The surface this binder covers is a patch of β-strands and neighbouring loops on an apolipoprotein D and lipocalin family protein from Cyclobacteriaceae. Aromatic and aliphatic side chains make up much of it, with a glutamate-rich turn at one edge. The binder is a 64-residue minibinder that meets it through helices 2 and 3.

Target sequence: MKKILFVVLLALPILTACKEDEKPDEEAFIFGQWNLQCEGNCIQIYKFEGGKLYEDNMRSFREAPIIVYKTTPMDSRYWALGQELEDSFPKDYLMPRGLQFIACSNCVEEGGYYLAFEREAEIIWWQVGRIPELWPEEIRPFMEKMIETMRQFPPQQ

Starting binder: MSEELREALRELLRIAERSPDPRKRKSARRTYEALERYFDETGSDDAYALFIARQVVAFLARRR

Here is the predicted structure of the unmutated complex.
């Protein structure tokens, strides 16, 4: 008699239990960019939460030290882009490393890209510099997609 | 270092050491350590660090 059948049977109940009653925690995916040297609206930050996309309600980096978001979501035609971008996030590379500053040698002068996940009692964030040649290859496709995605969004008011 | 940033860093440490929630302690500690390294490496402008520190403090303070 093969012991392989016993191992397979044990794995099946675990897999089923993990799927059954699990409701995901409320999770927000935050992405965008900001610049320290601009006047007026230097911030372009978005929140993807609950299947909807929200743009920031910031006037300037220096006047609002925390990100404030509009309460009305963006037009629903943009929501799928937020989902597609989150789905492409390189979690296998970024989550276990706990990297916070990535390729950020000149973020002081030029600002950079901000990424975060927010859920229940946890916030994980990354700041990525603006020099693409310095980006790890593991994040490059995502960073390119994010920049292109943001270019499709309407101008912020 | 500005007083505003110094205050935000103190709050991060307080959360890292005293929050009853171990996930909040871990998030605050990771952020504090990342900002400390960034300052050590760059001598960076406080405005950038203050933004990050305040976001994390505000988020972790929302719930017990």
């Amino acid at each position: 008699m093969k012991k392989i059948l016993f191992v397979v049977l044990l794995a099946l109940p675990i897999l089923t239990a993990c799927k059954e009653d699990e409701k995901p925690d409320e999770e927000a995916f935050i992405f965008g960019q900001w610049n320290l040297q601009c006047e007026g609206n230097c911030i372009q930050i978005y929140k993807f939460e609950g299947g909807k996309l929200y743009e920031d309600n910031m006037r300037s980096f220096r006047e609002a030290p925390i990100i404030v978001y509009k309460t009305t979501p963006m037009d629903s035609r943009y929501w799928a882009l937020g989902q597609e971008l989150e789905d492409s996030f390189p979690k296998d590379y970024l989550m276990p490393r706990g990297l916070q500053f990535i390729a950020c040698s000149n973020c002081v002068e030029e600002g950079g890209y901000y990424l975060a996940f927010e859920r229940e009692a946890e916030i994980i964030w990354w700041q990525v510099g603006r020099i693409p040649e310095l980006w790890p290859e593991e994040i490059r496709p995502f960073m390119e997609k994010m920049i292109e995605t943001m270019r499709q969004f309407p101008p912020q008011q | 270092m500005s007083e505003e940033l110094r205050e935000a860093l103190r709050e991060l440490l307080r959360i890292a050491e005293r929050s009853p929630d171990p996930r909040k302690r871990k998030s605050a500690r990771r952020t504090y350590e990342a900002l400390e390294r960034y300052f050590d490496e760059t001598g960076s402008d406080d405005a950038y660090a203050l933004f990050i520190a305040r976001q994390v403090v505000a988020f972790l303070a929302r719930r017990r």

Every structure and outcome here is computed by structure prediction, and no binding has been measured. Each step mutates the working design, the best one so far, and is judged against it.

Step 1, T31F with I52L, is predicted to be strongly deleterious. Beforehand, binder T31 in helix 2 hydrogen-bonds to target W125, while binder I52 in helix 3 lies against target Y114 and W125. The mutant cannot be placed reliably on the target. Disruption around the shared tryptophan is plausible, but neither mutation can be blamed alone.

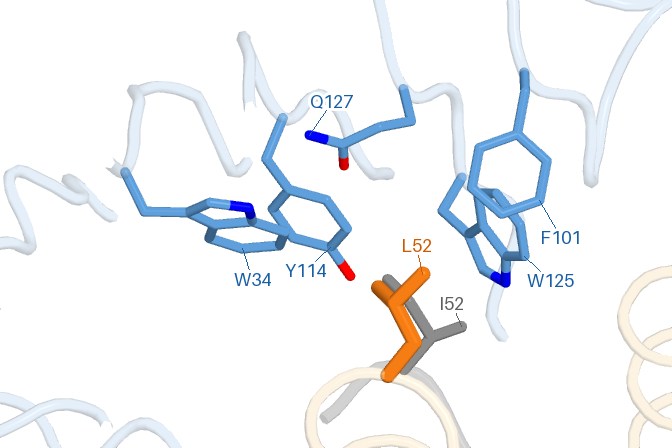
I52L near target W34, F101, Y114 and W125, with the old side chain gray, the new one orange and target residues blue. In every panel, a dashed line is a polar contact in that particular model; the description keeps to bonds found in a majority of the models.

Step 2 combines R23L and L60G and gives a poorer predicted binder. In helix 2, binder R23 forms a salt bridge with target E120; leucine touches target A121 and E122 but cannot pair charges. In helix 3, glycine gives up a marginal contact with target A121 and may also loosen the helix.

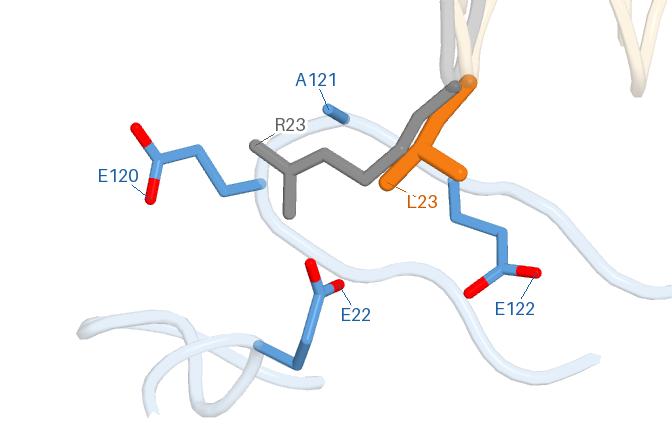
R23L beside target E120, A121 and E122.

In step 3, S27R underperforms in silico. Binder S27, in helix 2, hydrogen-bonds to the backbone of target I123. Arginine only grazes that region, and several contacts elsewhere disappear. A small hydroxyl side chain seems to suit this close approach to a strand.

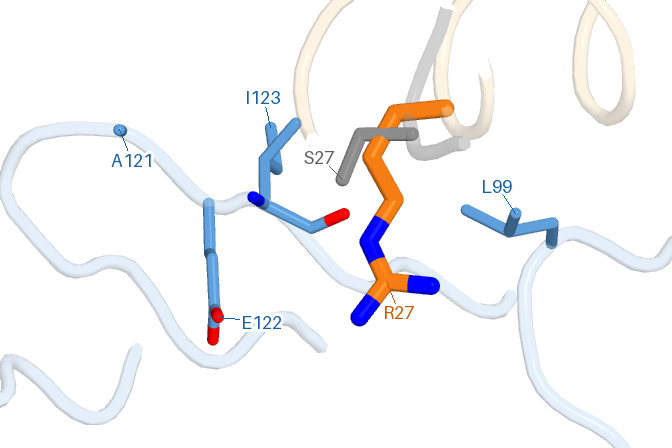
S27R near target L99, E122 and I123.

Step 4 introduces R23Y and K24F, yielding a much poorer predicted binder. Both rings keep contact with target A121, but the salt bridge to target E120 goes, as does the hydrogen bond from binder S27. A new salt bridge from binder R62 to target E118 apparently cannot compensate.

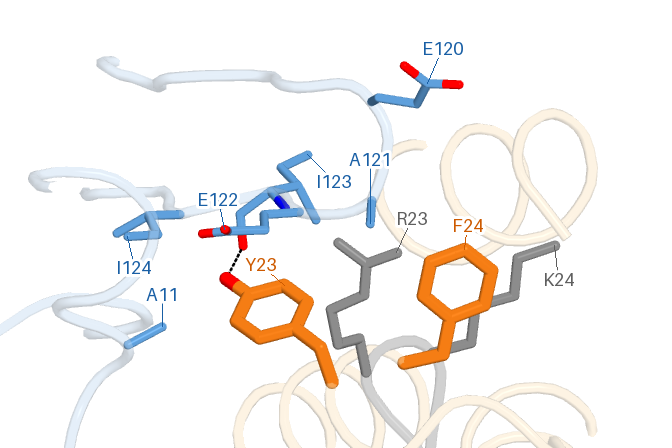
R23Y and K24F alongside target E120, A121, E122 and I123.

Step 5, F59Y, is predicted to be neutral. Binder F59, late in helix 3, rests on target E118, R119, E122 and I123. Tyrosine adds hydrogen bonds to the backbone of target R119 and E120, while binder Y48 loses its bond to target W34. These effects may cancel, and the mutation is not kept.

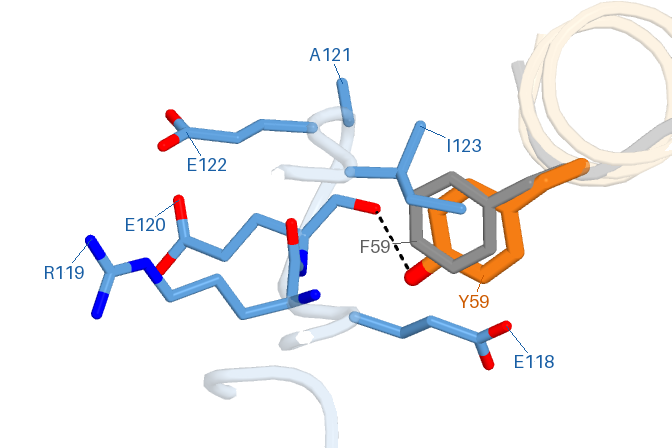
F59Y at the target turn from E118 to I123.

Step 6 pairs S27F with Y38V and is predicted to be deleterious. Phenylalanine spreads over target L99 and E122 to I124 but cannot make serine's hydrogen bond. Valine, further along helix 2, touches target F101 as tyrosine did. The lost bond is a likely cost, though the smaller residue 38 may contribute.

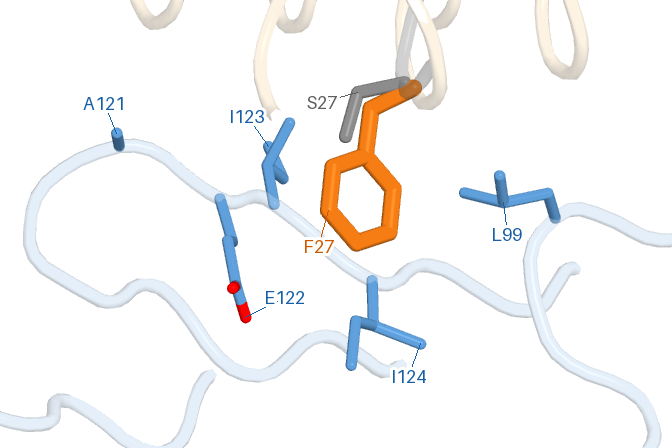
S27F near target L99, E122, I123 and I124, with the old binder laid onto the new pose.

With A47L, step 7 outperforms the starting binder in silico. Alanine at this early helix 3 position reaches only target F61, whereas leucine also reaches target L36 and R62. The longer nonpolar side chain probably buries more of these loops. A47L enters the working design.

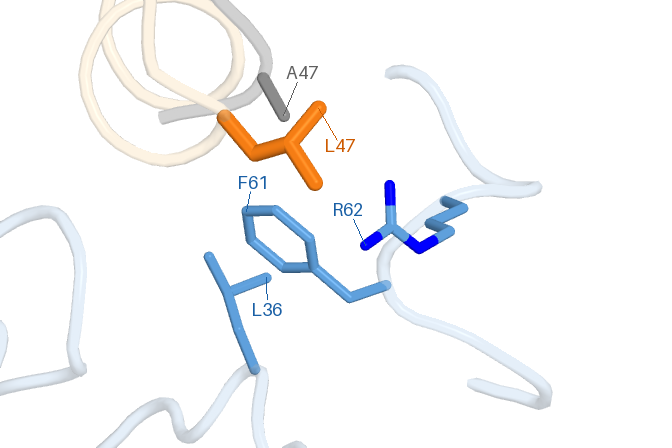
A47L among target L36, F61 and R62.

Step 8, L47K with V56Y, underperforms by a wide margin in silico. Binder L47 had the loop contacts just described, and binder V56 sat against target I123. No dependable bound arrangement emerges for the mutant. A charge among nonpolar residues, a ring crowding the strand, or both could be responsible.

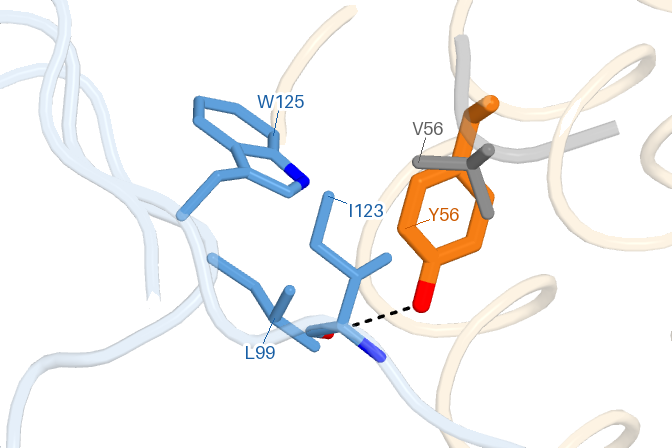
V56Y near target L99, I123 and W125.

Step 9 makes Y38K and F59H, and the result is a better predicted binder. Lysine preserves the contact with target F101. Histidine stays against target E118 and I123 and hydrogen-bonds to the backbone of target R119 and E122, while binder L60 settles onto target E122 and I123. Tyrosine also made backbone bonds without benefit, so such bonds alone are an incomplete explanation. Both mutations are carried forward, their separate contributions unknown.

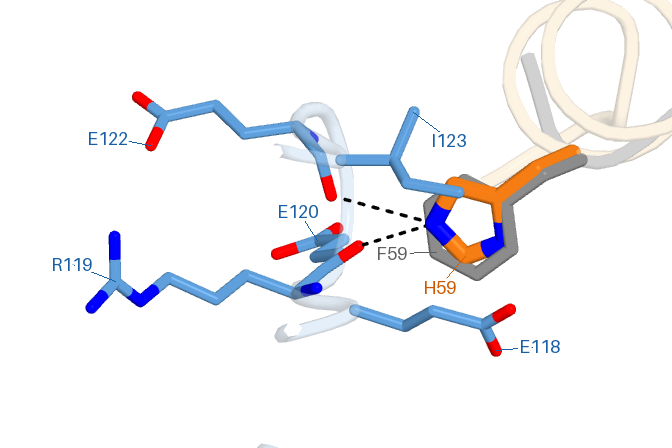
F59H beside target E118, R119, E122 and I123.

In step 10, Q55F is predicted to be deleterious. Binder Q55, midway along helix 3, lies against target I66 and I67 and hydrogen-bonds to the latter's backbone. Phenylalanine keeps the packing and adds target W34, but forfeits the bond, which suggests that the polar link is worth more than the extra surface.

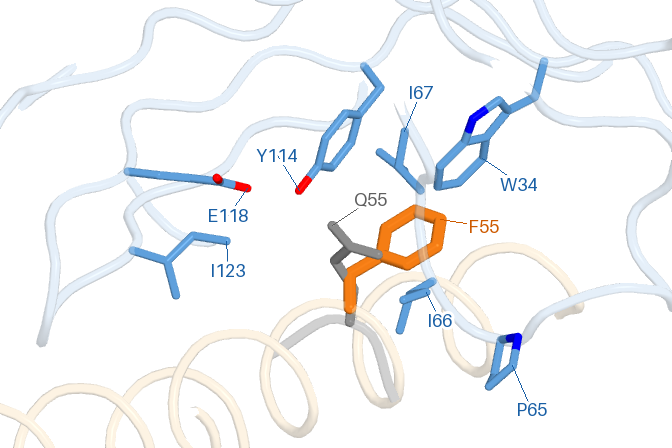
Q55F near target W34, I66 and I67.

Step 11, A34V with F51M, performs on a par with the working design in silico. In helix 2, valine adds target L99 to alanine's contact with target W125. In helix 3, methionine covers much the same hydrophobic patch as phenylalanine, exchanging target I67 for L36. These conservative changes seem tolerated together, but neither is kept.

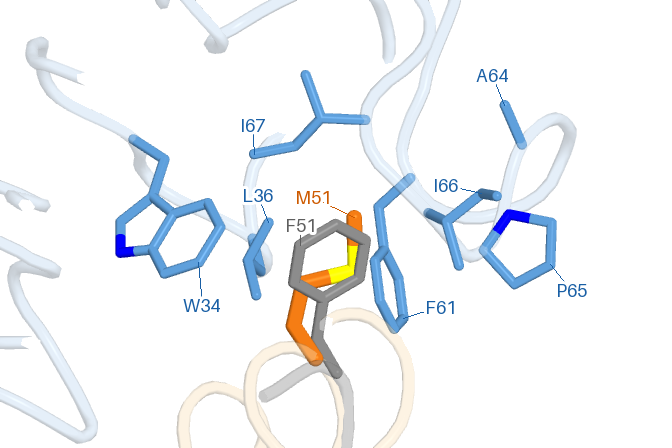
F51M among target W34, L36, F61, P65, I66 and I67.

Step 12 brings R30E and D46N, also predicted to be neutral. Binder residue 30, in helix 2, only brushes the target, around L99 as arginine and at Q100 as glutamate. Binder loop residue 46 touches target V108 either way. Charge seems to matter little at these peripheral sites, and the working design stands.

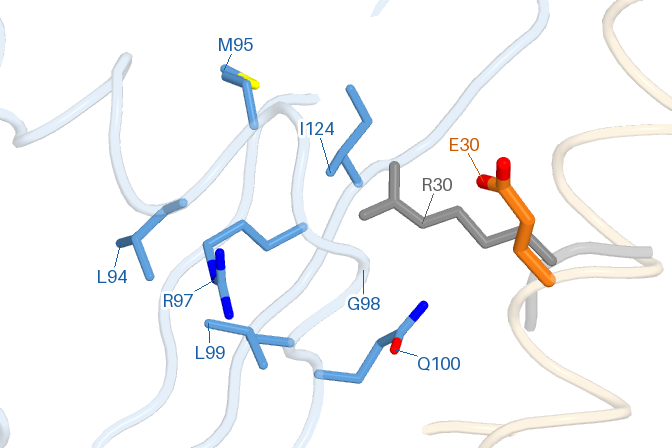
R30E near target M95, G98, L99 and Q100.

Step 13, K24M with R54V, is predicted to be strongly deleterious. Methionine retains lysine's packing and main-chain hydrogen bond with target A121, and valine keeps arginine's contact with target P65 while adding I66. Elsewhere contacts come and go; binder L35 leaves target W125, and binder Y48 loses a bond to the target L36 backbone. The contacts do not readily explain so large a drop.

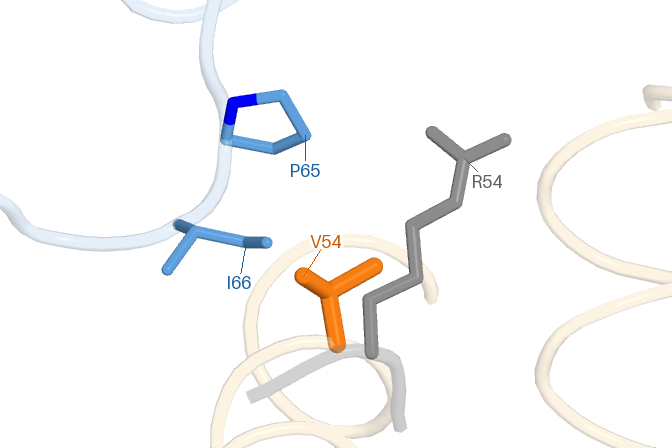
R54V beside target P65 and I66.

In step 14, R30T and F51V produce a poorer predicted binder. Threonine has no lasting contact where arginine had faint ones. Valine retains target F61 but loses the ring's contacts with target W34 and P65 to I67, a possible source of the decline.

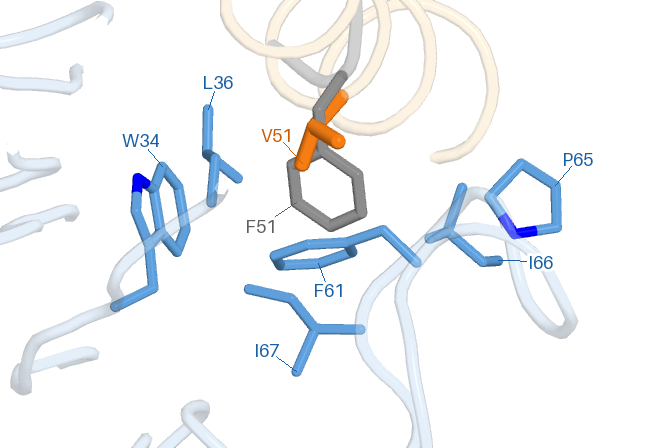
F51V among target W34, F61, P65, I66 and I67.

Step 15 tries R30K and F51A and is predicted to be beneficial. Lysine now rests on target L99, alanine meets target W34 and A64, and binder I52 gains contact with target Y114. Lost bulk therefore cannot by itself explain step 14. Alanine favors helices more than β-branched valine does and may let helix 3 seat differently, although lysine could also supply the gain. Both join the working design.

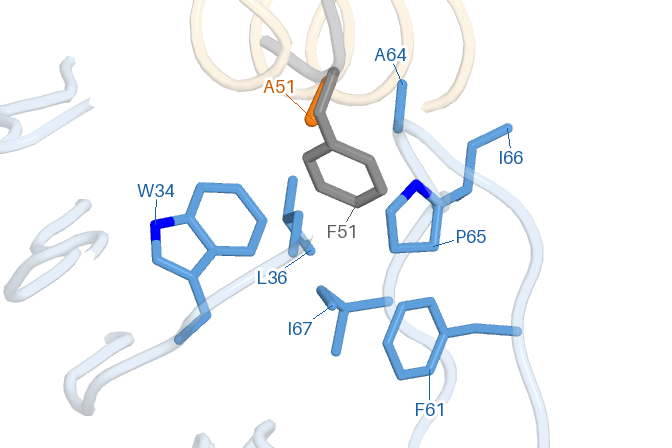
F51A near target W34, F61, A64 and P65.

Step 16, S27T, underperforms in silico. Threonine retains a hydroxyl yet touches only target L99, losing serine's contact with target E122 and its bond to the I123 backbone. The added methyl group probably disturbs the geometry that this bond needs.

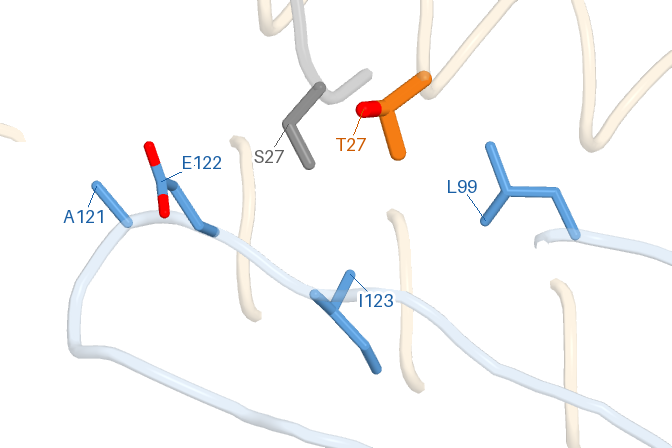
S27T beside target L99, E122 and I123.

The best design overall comes from step 15. It carries R30K, Y38K, A47L, F51A and F59H, and is a far better predicted binder than the start, with a confidently modelled interface.

Final sequence: MSEELREALRELLRIAERSPDPRKRKSARKTYEALERKFDETGSDDLYALAIARQVVAHLARRR

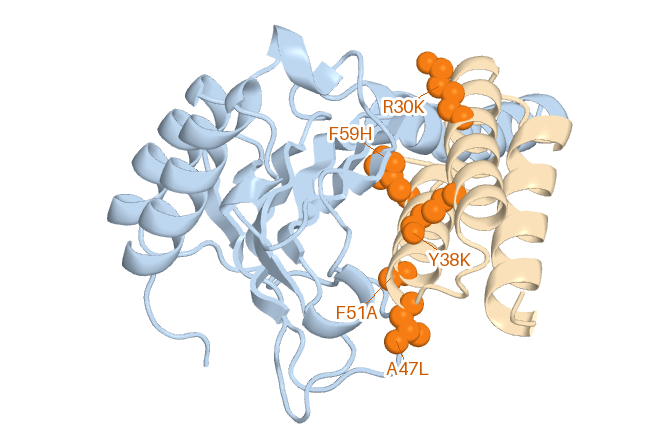
The whole final complex, with the target pale blue, the binder pale orange and side chains that differ from the start as orange spheres.

For this target, the predictions favor a nonpolar core flanked by hydrogen bonds to the target's backbone. Binder T31, A34, L35, Y48 and I52 cover the aromatic patch of target W34, F101 and W125, and binder V56 covers target I123. On the binder, leucine is preferred to alanine at 47. Alanine at 51 does well together with lysine at 30, as does histidine at 59 with lysine at 38. The favored polar anchors are serine at 27 for the target I123 backbone, glutamine at 55 for the target I67 backbone, and probably arginine at 23 for target E120.

The predictions disfavor enlarging binder S27, even to threonine, and trading polar anchors for hydrophobic bulk. Paired mutations also suggest, less certainly, avoiding aromatic rings at binder positions 31 and 56, a charge at 47, valine at 51, and the joint replacement of K24 and R54 with nonpolar residues.